Side-chain changes in an antibody Fv modelled against a DjlA N-terminal domain-containing protein

Target sequence: MLIKYERAEDAFLAVAWAIVVADRVGSALERNFMHADVKSIALFNDYTEEEYSNMVGAMYMKANQTFLDESGVLIDERVLEMIAAVNDCLNSEDCLEVYRMAVGIACVDELCKEEIELLALLQSGLNIGETDAIEAHKEFKYMI

Starting antibody, heavy and light variable domains: VH: EVQLVESGGGLVQPGGSLRLSCAASGYTYSNDASHWVRQAPGKGLEWIGGISPKRGRTIFSPKFKGRFTISADTSKNTAYLQMNSLRAEDTAVYYCAREGGDIPFGYWGQGTLVTVSS VL: DIQMTQSPSSLSASVGDRVTITCRASSSIGSNFLHWYQQKPGKAPKLLIYSASTLQSGVPSRFSGSRSGTDFTLTISSLQPEDFATYYCQQFFSYFTFGQGTKVEIK

Modelled complex:
Amino acid sequence: MLIKYERAEDAFLAVAWAIVVADRVGSALERNFMHADVKSIALFNDYTEEEYSNMVGAMYMKANQTFLDESGVLIDERVLEMIAAVNDCLNSEDCLEVYRMAVGIACVDELCKEEIELLALLQSGLNIGETDAIEAHKEFKYMI
Amino acid sequence: EVQLVESGGGLVQPGGSLRLSCAASGYTYSNDASHWVRQAPGKGLEWIGGISPKRGRTIFSPKFKGRFTISADTSKNTAYLQMNSLRAEDTAVYYCAREGGDIPFGYWGQGTLVTVSS
Amino acid sequence: DIQMTQSPSSLSASVGDRVTITCRASSSIGSNFLHWYQQKPGKAPKLLIYSASTLQSGVPSRFSGSRSGTDFTLTISSLQPEDFATYYCQQFFSYFTFGQGTKVEIK
């Protein structure tokens, strides 16, 4: 079963969901921070609240069929496939933007092991250079 | 035993301000998000917003953007709701609630009544 | 935001009756992002069921929760005198939205 994303919005939401389920601290409120962070991105500016909610829900169900198991836990080998599908869907500029989003959703100063590992996989799989990765983490400090 | 106690409610005139407090006891505050929920007389429950105490980050229901702020003092194990420019429709019982892990609103206080009237 | 529509808005039932309350989400909220609460007059809400189907500690086994698509169901298999209350569902998928409530009254 091959993972493939048709739209940039789908690729961004897949990454957002992967980060949120990797981080277990404050999971319900963390999901709402995810929603706030995603909705601040220009790609999502023109959607109504209902349209956004439908996209987010549809993408969660697709994640459960692809890179999450029935319990909502990341499937390691499918995570690499998901990142490859995101890379195939996005140009290099959008790969950097989705990486920046992922850093912002994750708790950078108190990142758990799972989030650190996932961000490393995203950096490698999306071809994010060391300088750009450092800049993305600096930007997170100003999102408080 | 976990207890949440709200305080600071009362009668206030329209246009006024009020600060509610939610003091927690029975466990460490640092990991649990705090939420504020209100219930107008005879009406249903309405989520106002919440705060992650570790990150200090807040989020509000879109309905409540602008007039209310939420803060926390982890050293006092207390969350606060600052309400400004109060209106008659803000009359309600205000509850605080705490997340425990992935169980939002597992713990509730008793509520404090805010009445906005001339 | 995601609206949660409960049905019925109220019902009358006798002790021993089977009671079913449905909560429908206006859009997909996943399988586990819903809670059920019980509220008695003058009291704070009390969590009954979390993550759609898991009973909170101390909640009697006559309460159960289930899901079919965007429909979530709370069932009380044999209603007891202490179960007359108002019941709320709450989604926590995107923000936190409560249903309007279902009042269960003695017939």

The target is a co-chaperone DjlA N-terminal domain-containing protein from Candidatus Marinimicrobia, possibly one domain of it. The site is mostly helical. The heavy chain starts out against target A28, L29, F33 and nearby acidic residues, while the light chain reaches W17, H35, Y60 and their neighbours. Antibody residues are marked heavy or light and numbered sequentially along each chain; unmarked residues belong to the target. All structures and binding effects here are computed estimates that only experiments could confirm.

Each round is compared with the working design, the best one so far.

1. Light S94, in CDR-L3, rests against target H35, so what happens with light S94Y? The antibody is predicted to bind much better, and this becomes the working design. The tyrosine packs against H35, Y52 and S53 and hydrogen-bonds to K39 and E49. Its ring probably fills space that serine leaves empty, while carrying a hydroxyl out to two charged partners.

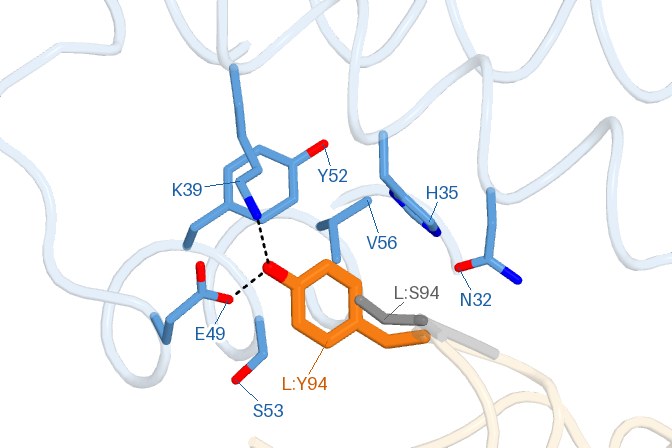
Light S94Y beside target H35, K39, E49, Y52 and S53, with the old side chain in gray, the new one in orange and target residues in blue. Dashes in these pictures mark polar contacts in a single prediction; the text goes by what most predictions agree on, which may be fewer bonds.

2. What does light Y94P do in place of that ring and its bonds to target K39 and E49? It is predicted to be very damaging, and the tyrosine stays. No reliable binding pose emerges. Proline lacks both the reach and the hydroxyl, and its constrained backbone may also distort the loop.

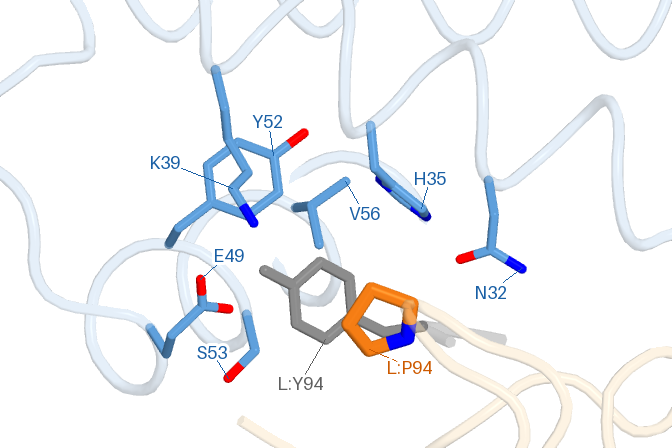
Light Y94P, laid onto the earlier design's pose, near target H35, K39, E49 and Y52.

3. Further along CDR-L3, light F96 lies against target A28 and L29; how does light F96T fare? The modelled interaction gets weaker, so the change is dropped. Threonine makes no lasting contact, and although a few contacts appear elsewhere, heavy P104 leaves A28 and light Y94 loses its bond to K39. The short side chain probably cannot cover this nonpolar patch.

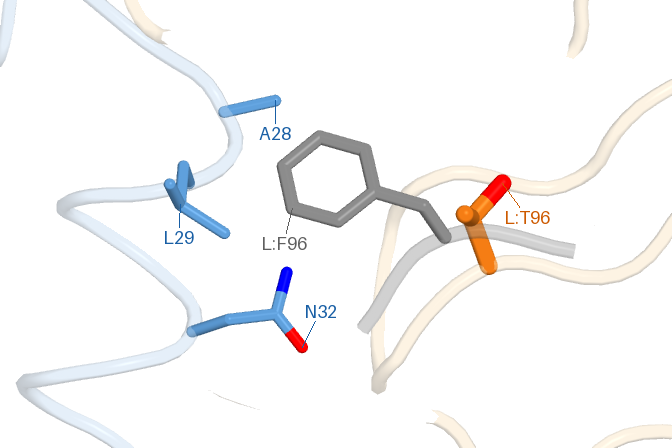
Light F96T with target A28, L29 and N32.

4. Light F93 touches target W17, V56, G57 and Y60, and its backbone bonds to H35. What should we expect from light F93L? The change is predicted to be highly advantageous and joins the working design. Leucine keeps W17, V56 and Y60, though the G57 contact and backbone bond drop out here. Meanwhile the light D1 backbone bonds to S53, light S27 bonds to N54, and light S28 meets M61. A smaller hydrophobic side chain may let the light chain settle more closely against the helix.

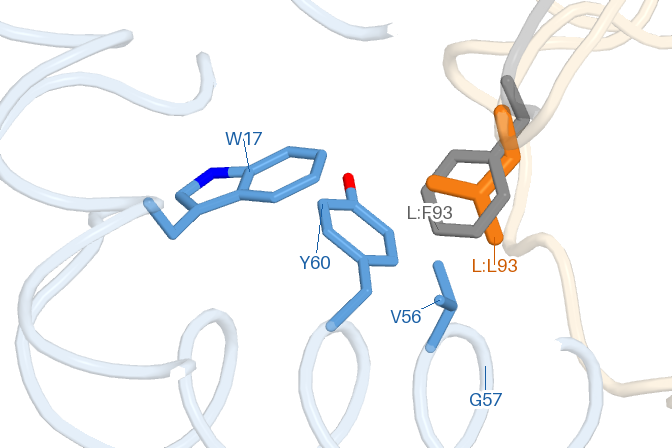
Light F93L among target W17, V56, G57 and Y60.

5. Heavy D102, in CDR-H3, has no stable contact with the target at this stage, so does heavy D102T matter? It is expected to hurt, and aspartate is retained. Threonine makes no stable contact either, leaving the result unexplained by contacts. The negative charge may count, since target R24 is nearby.

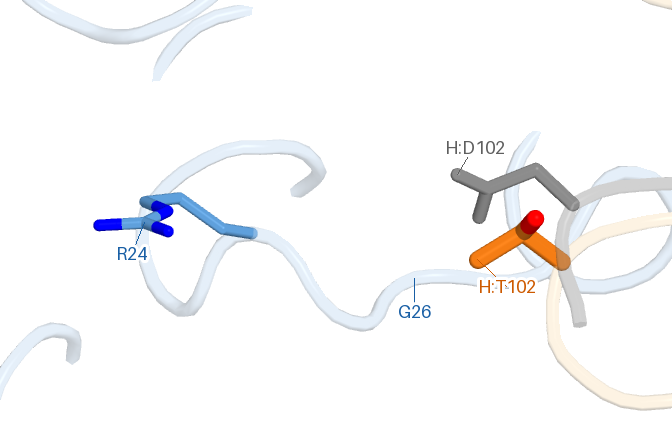
Heavy D102T near target R24 and G26.

6. What about light G30S + Y94S, which alters a CDR-L1 glycine grazing target Y60 and the tyrosine bonded to K39 and E49? The pair is predicted to bind far worse and is set aside. Light S30 gains packing against Y60 and a hydrogen bond to N64, but light S94 only brushes N32, H35 and S53, and light L93 loses Y60. Removing the tyrosine is the likely cost, although the two effects cannot be separated.

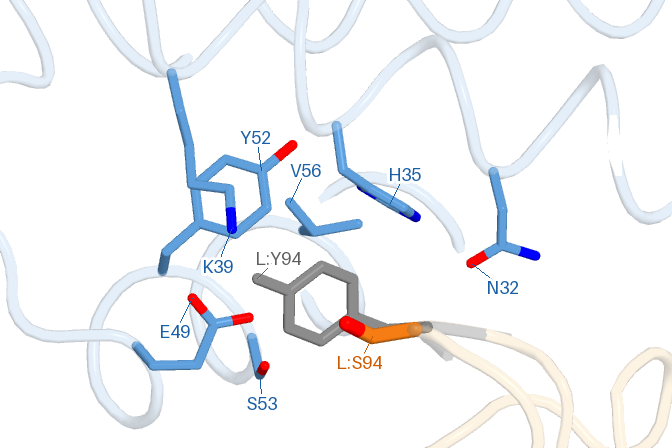
Light Y94S with target N32, H35, K39, E49 and S53.

7. Light Y94 both packs against the target and hydrogen-bonds to it; how does light Y94M compare? The modelled interaction gets much weaker, and the working design stands. Methionine still reaches H35, Y52 and S53, but the bonds to K39 and E49 are gone, as is the one from light S27 to N54. Hydrophobic bulk alone appears insufficient beside these charged residues.

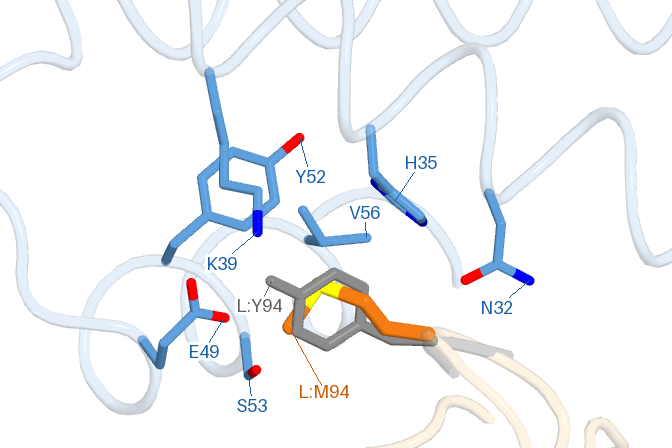
Light Y94M with target H35, K39, E49, Y52 and S53.

8. Heavy A33 in CDR-H1 touches target L29, and heavy I59 in CDR-H2 touches N32 and F33. What comes of enlarging both with heavy A33L + I59Y? The combination is predicted to be deleterious and is not kept. The leucine adds A28, while the tyrosine adds A36 and a hydrogen bond to D37. However, heavy S52 and heavy R55 lose target F33, and the salt bridge from heavy R55 to E30 breaks. Extra bulk at either position may displace these neighbours.

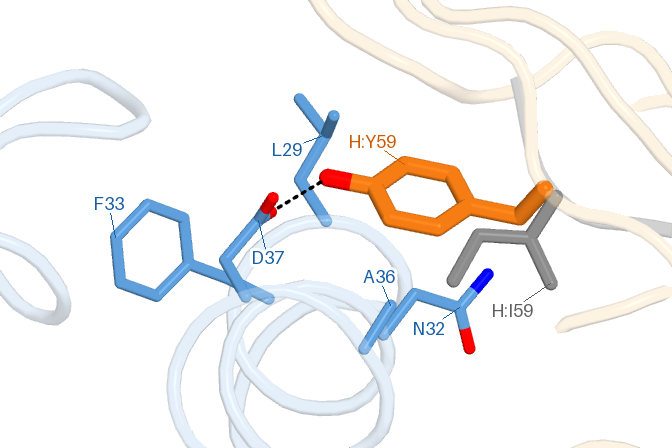
Heavy I59Y with target L29, N32, F33, A36 and D37.

9. Where does heavy N31G + light F33K lead, given that the asparagine has no firm contact and the CDR-L1 phenylalanine packs against target W17, R31 and Y60? It is expected to hurt greatly, so both original residues remain. The glycine just grazes E30, and the lysine finds no steady partner. Trading an aromatic ring for a positive charge near R31 is a plausible cause, though neither change is tested alone.

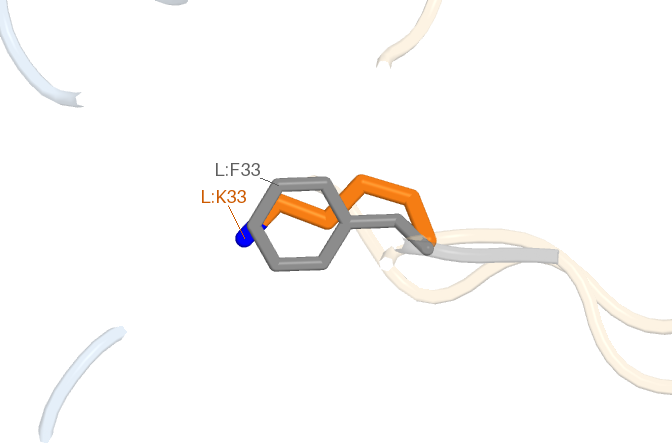
Light F33K, with the old binder laid onto the new pose and no target residue close enough to be drawn.

10. Light I29, in CDR-L1, only skims target Y60, whereas light Y94 engages H35, K39, E49, Y52 and S53. What is the effect of light I29V + Y94S? This design is predicted to bind much worse and goes no further. Valine makes no lasting contact, serine hardly reaches the target, and heavy R55 loses E30 and F33. The serine recurs from round 6, which points to the missing tyrosine without clearing the valine.

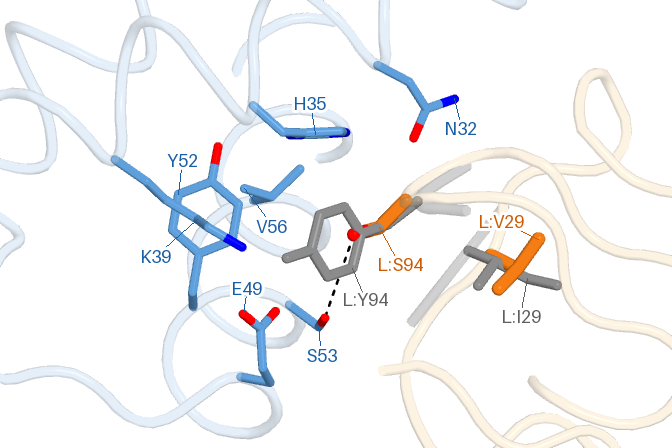
Light I29V + Y94S, with target N32, H35, K39, E49 and S53.

11. And light Y94A, which leaves a methyl group where the tyrosine spans target H35 to E49? It is predicted to be severely damaging, so tyrosine is kept. Alanine touches only H35. With no second change involved, this supports the idea that the ring and hydroxyl supply much of the predicted binding.

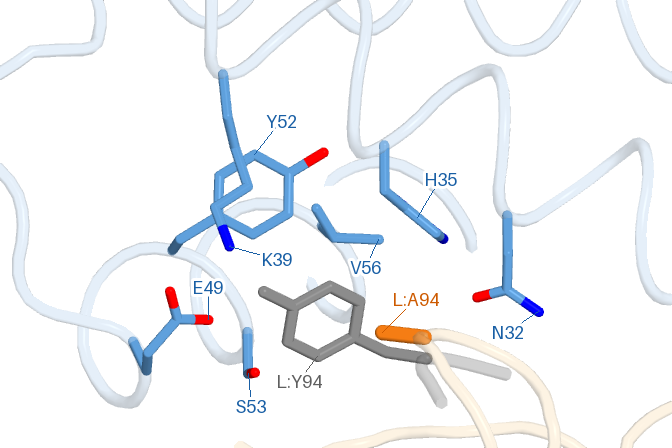
Light Y94A with target H35, K39, E49, Y52 and S53.

12. Heavy G106, in CDR-H3, makes no regular target contact, while light Y95, in CDR-L3, bonds to K39 and, through its backbone, to N32. How does heavy G106L + light Y95G turn out? The pair is predicted to be beneficial, and both changes enter the working design. The leucine stays off the target, and the glycine keeps only the backbone bond to N32. Heavy S52 gains a bond to E30, and the light D1 backbone gains one to E49 despite their like charges, while light F33 loses R31. The loops may settle differently, but the contacts give no clear explanation, and neither change can take the credit alone.

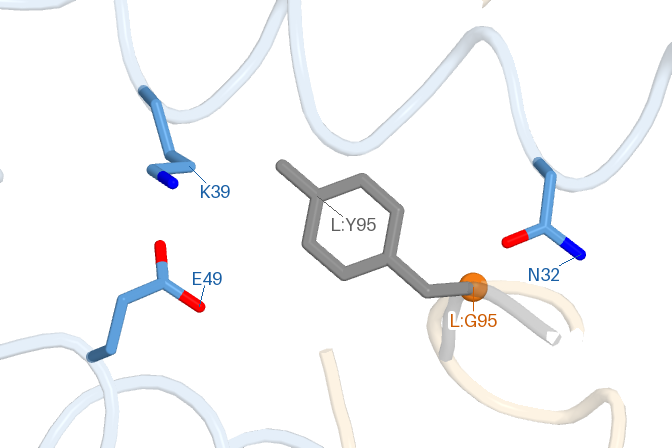
Light Y95G with target N32, K39 and E49.

13. Light I29 now has glancing contact with target Y60 and M61, so what does the large ring of light I29W do? The modelled interaction becomes far weaker, and isoleucine stays. Tryptophan packs against G57, which light S28 loses. Other contacts shift as well, with heavy E99 gaining a bond to target S27 and heavy S52 losing its bond to E30. The ring may push CDR-L1 out of place and shift the whole antibody.

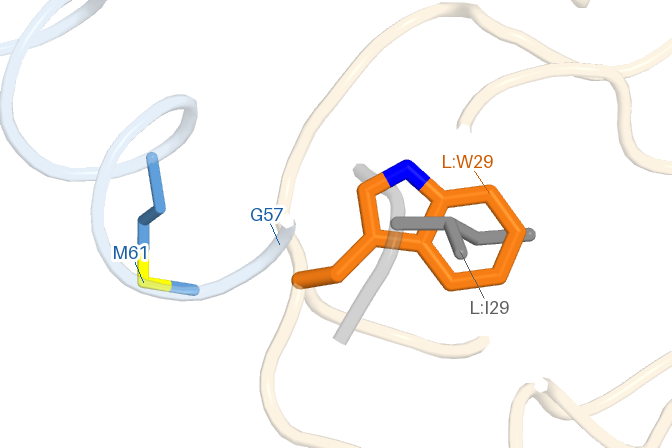
Light I29W with target G57 and M61.

14. What follows from heavy H35F + I59W, when the CDR-H1 histidine touches target L29 and the isoleucine touches L29, N32 and F33? The pair is predicted to be strongly deleterious and is discarded. Both new rings keep those contacts, and tryptophan adds target H35 and A36, but heavy E99 loses its hydrogen bond to the L29 backbone. Crowding around L29, or loss of the histidine's polarity, could be responsible. As in round 8, touching more residues need not mean a better fit.

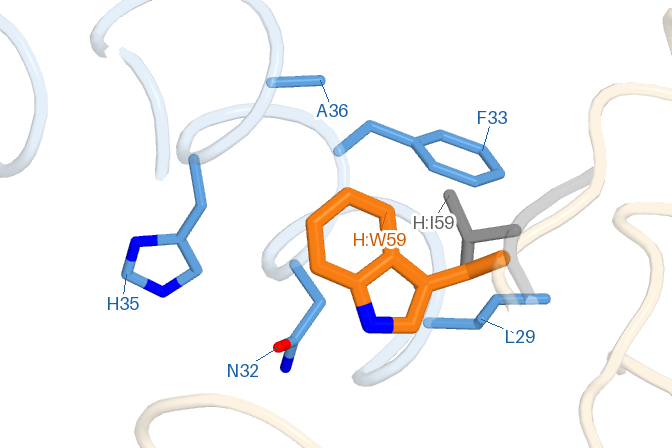
Heavy I59W with target L29, N32, F33, H35 and A36.

15. Light F96 now covers target A28, L29 and N32; what happens with light F96S? It is expected to hurt badly, and the phenylalanine remains. The model finds no convincing pose for the complex. Like threonine, serine is probably too small and polar to stand in for the ring.

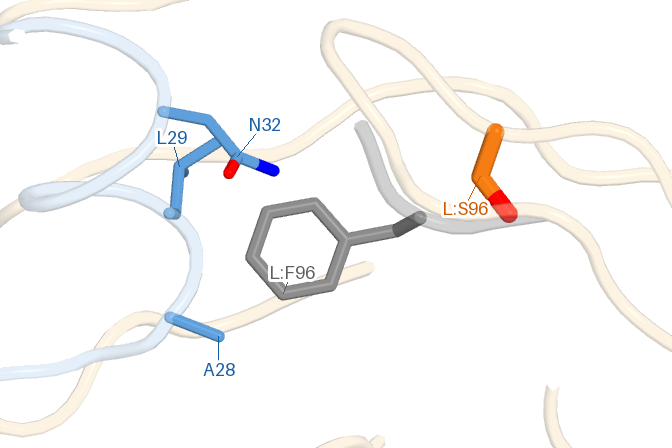
Light F96S with target A28, L29 and N32.

16. What about light F96Y, which adds a hydroxyl to the ring lying against target A28, L29 and N32? It is predicted to bind worse and is not adopted. Tyrosine keeps the packing and hydrogen-bonds to N32 and the backbones of A28 and L29. Yet the bond from the light F92 backbone to N32 disappears, as does that from heavy S52 to E30. The new bonds may not repay the cost of burying a hydroxyl and disturbing existing partners.

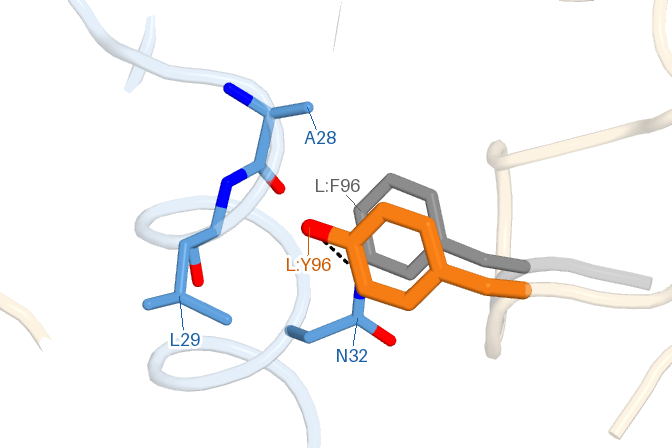
Light F96Y with target A28, L29 and N32.

The best design overall comes from round 12 and carries light F93L + S94Y + Y95G with heavy G106L. It is predicted to bind far better than the starting antibody, with a confidently modelled interface.

Final sequences: VH: EVQLVESGGGLVQPGGSLRLSCAASGYTYSNDASHWVRQAPGKGLEWIGGISPKRGRTIFSPKFKGRFTISADTSKNTAYLQMNSLRAEDTAVYYCAREGGDIPFLYWGQGTLVTVSS VL: DIQMTQSPSSLSASVGDRVTITCRASSSIGSNFLHWYQQKPGKAPKLLIYSASTLQSGVPSRFSGSRSGTDFTLTISSLQPEDFATYYCQQFLYGFTFGQGTKVEIK

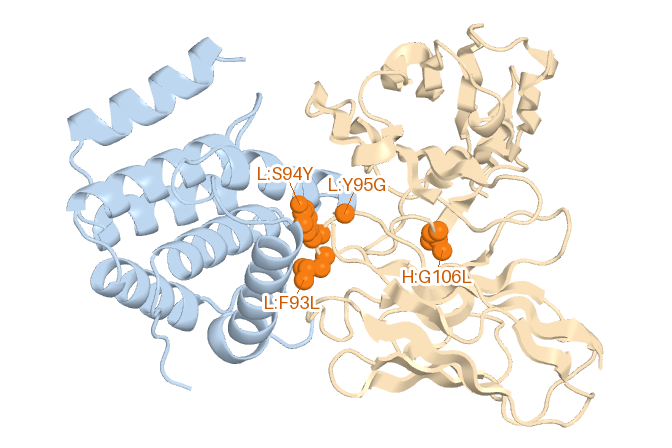
The whole final complex, with the target in pale blue, the antibody in pale orange and side chains that differ from the start as orange spheres.

So what does this target want? The predictions favor an interface built around CDR-L3. Light position 94 calls for tyrosine, with its ring against target H35, Y52 and S53 and its hydroxyl reaching K39 and E49. At light 93, facing W17, V56 and Y60, leucine is preferred to phenylalanine. At light 96, phenylalanine covers A28 and L29 and outperforms both small polar residues and tyrosine. Light 95 can bond to N32 through its backbone alone, though glycine there is supported only together with heavy G106L.

Around this core, the favored design keeps light F33 against target W17 and Y60, and modest side chains at heavy 33, 35 and 59 around L29. Heavy E99 bonds to the backbones of A28 and L29. Charges are also matched in the final model, with heavy R55 meeting D23 and E30, heavy R57 meeting D37, and heavy D102 meeting R31.

The predictions argue against replacing light Y94 or light F96, removing the charge of heavy D102, or putting tryptophan at light 29. On the less direct evidence of paired changes, they also discourage lysine at light 33 and extra bulk around target L29 and F33.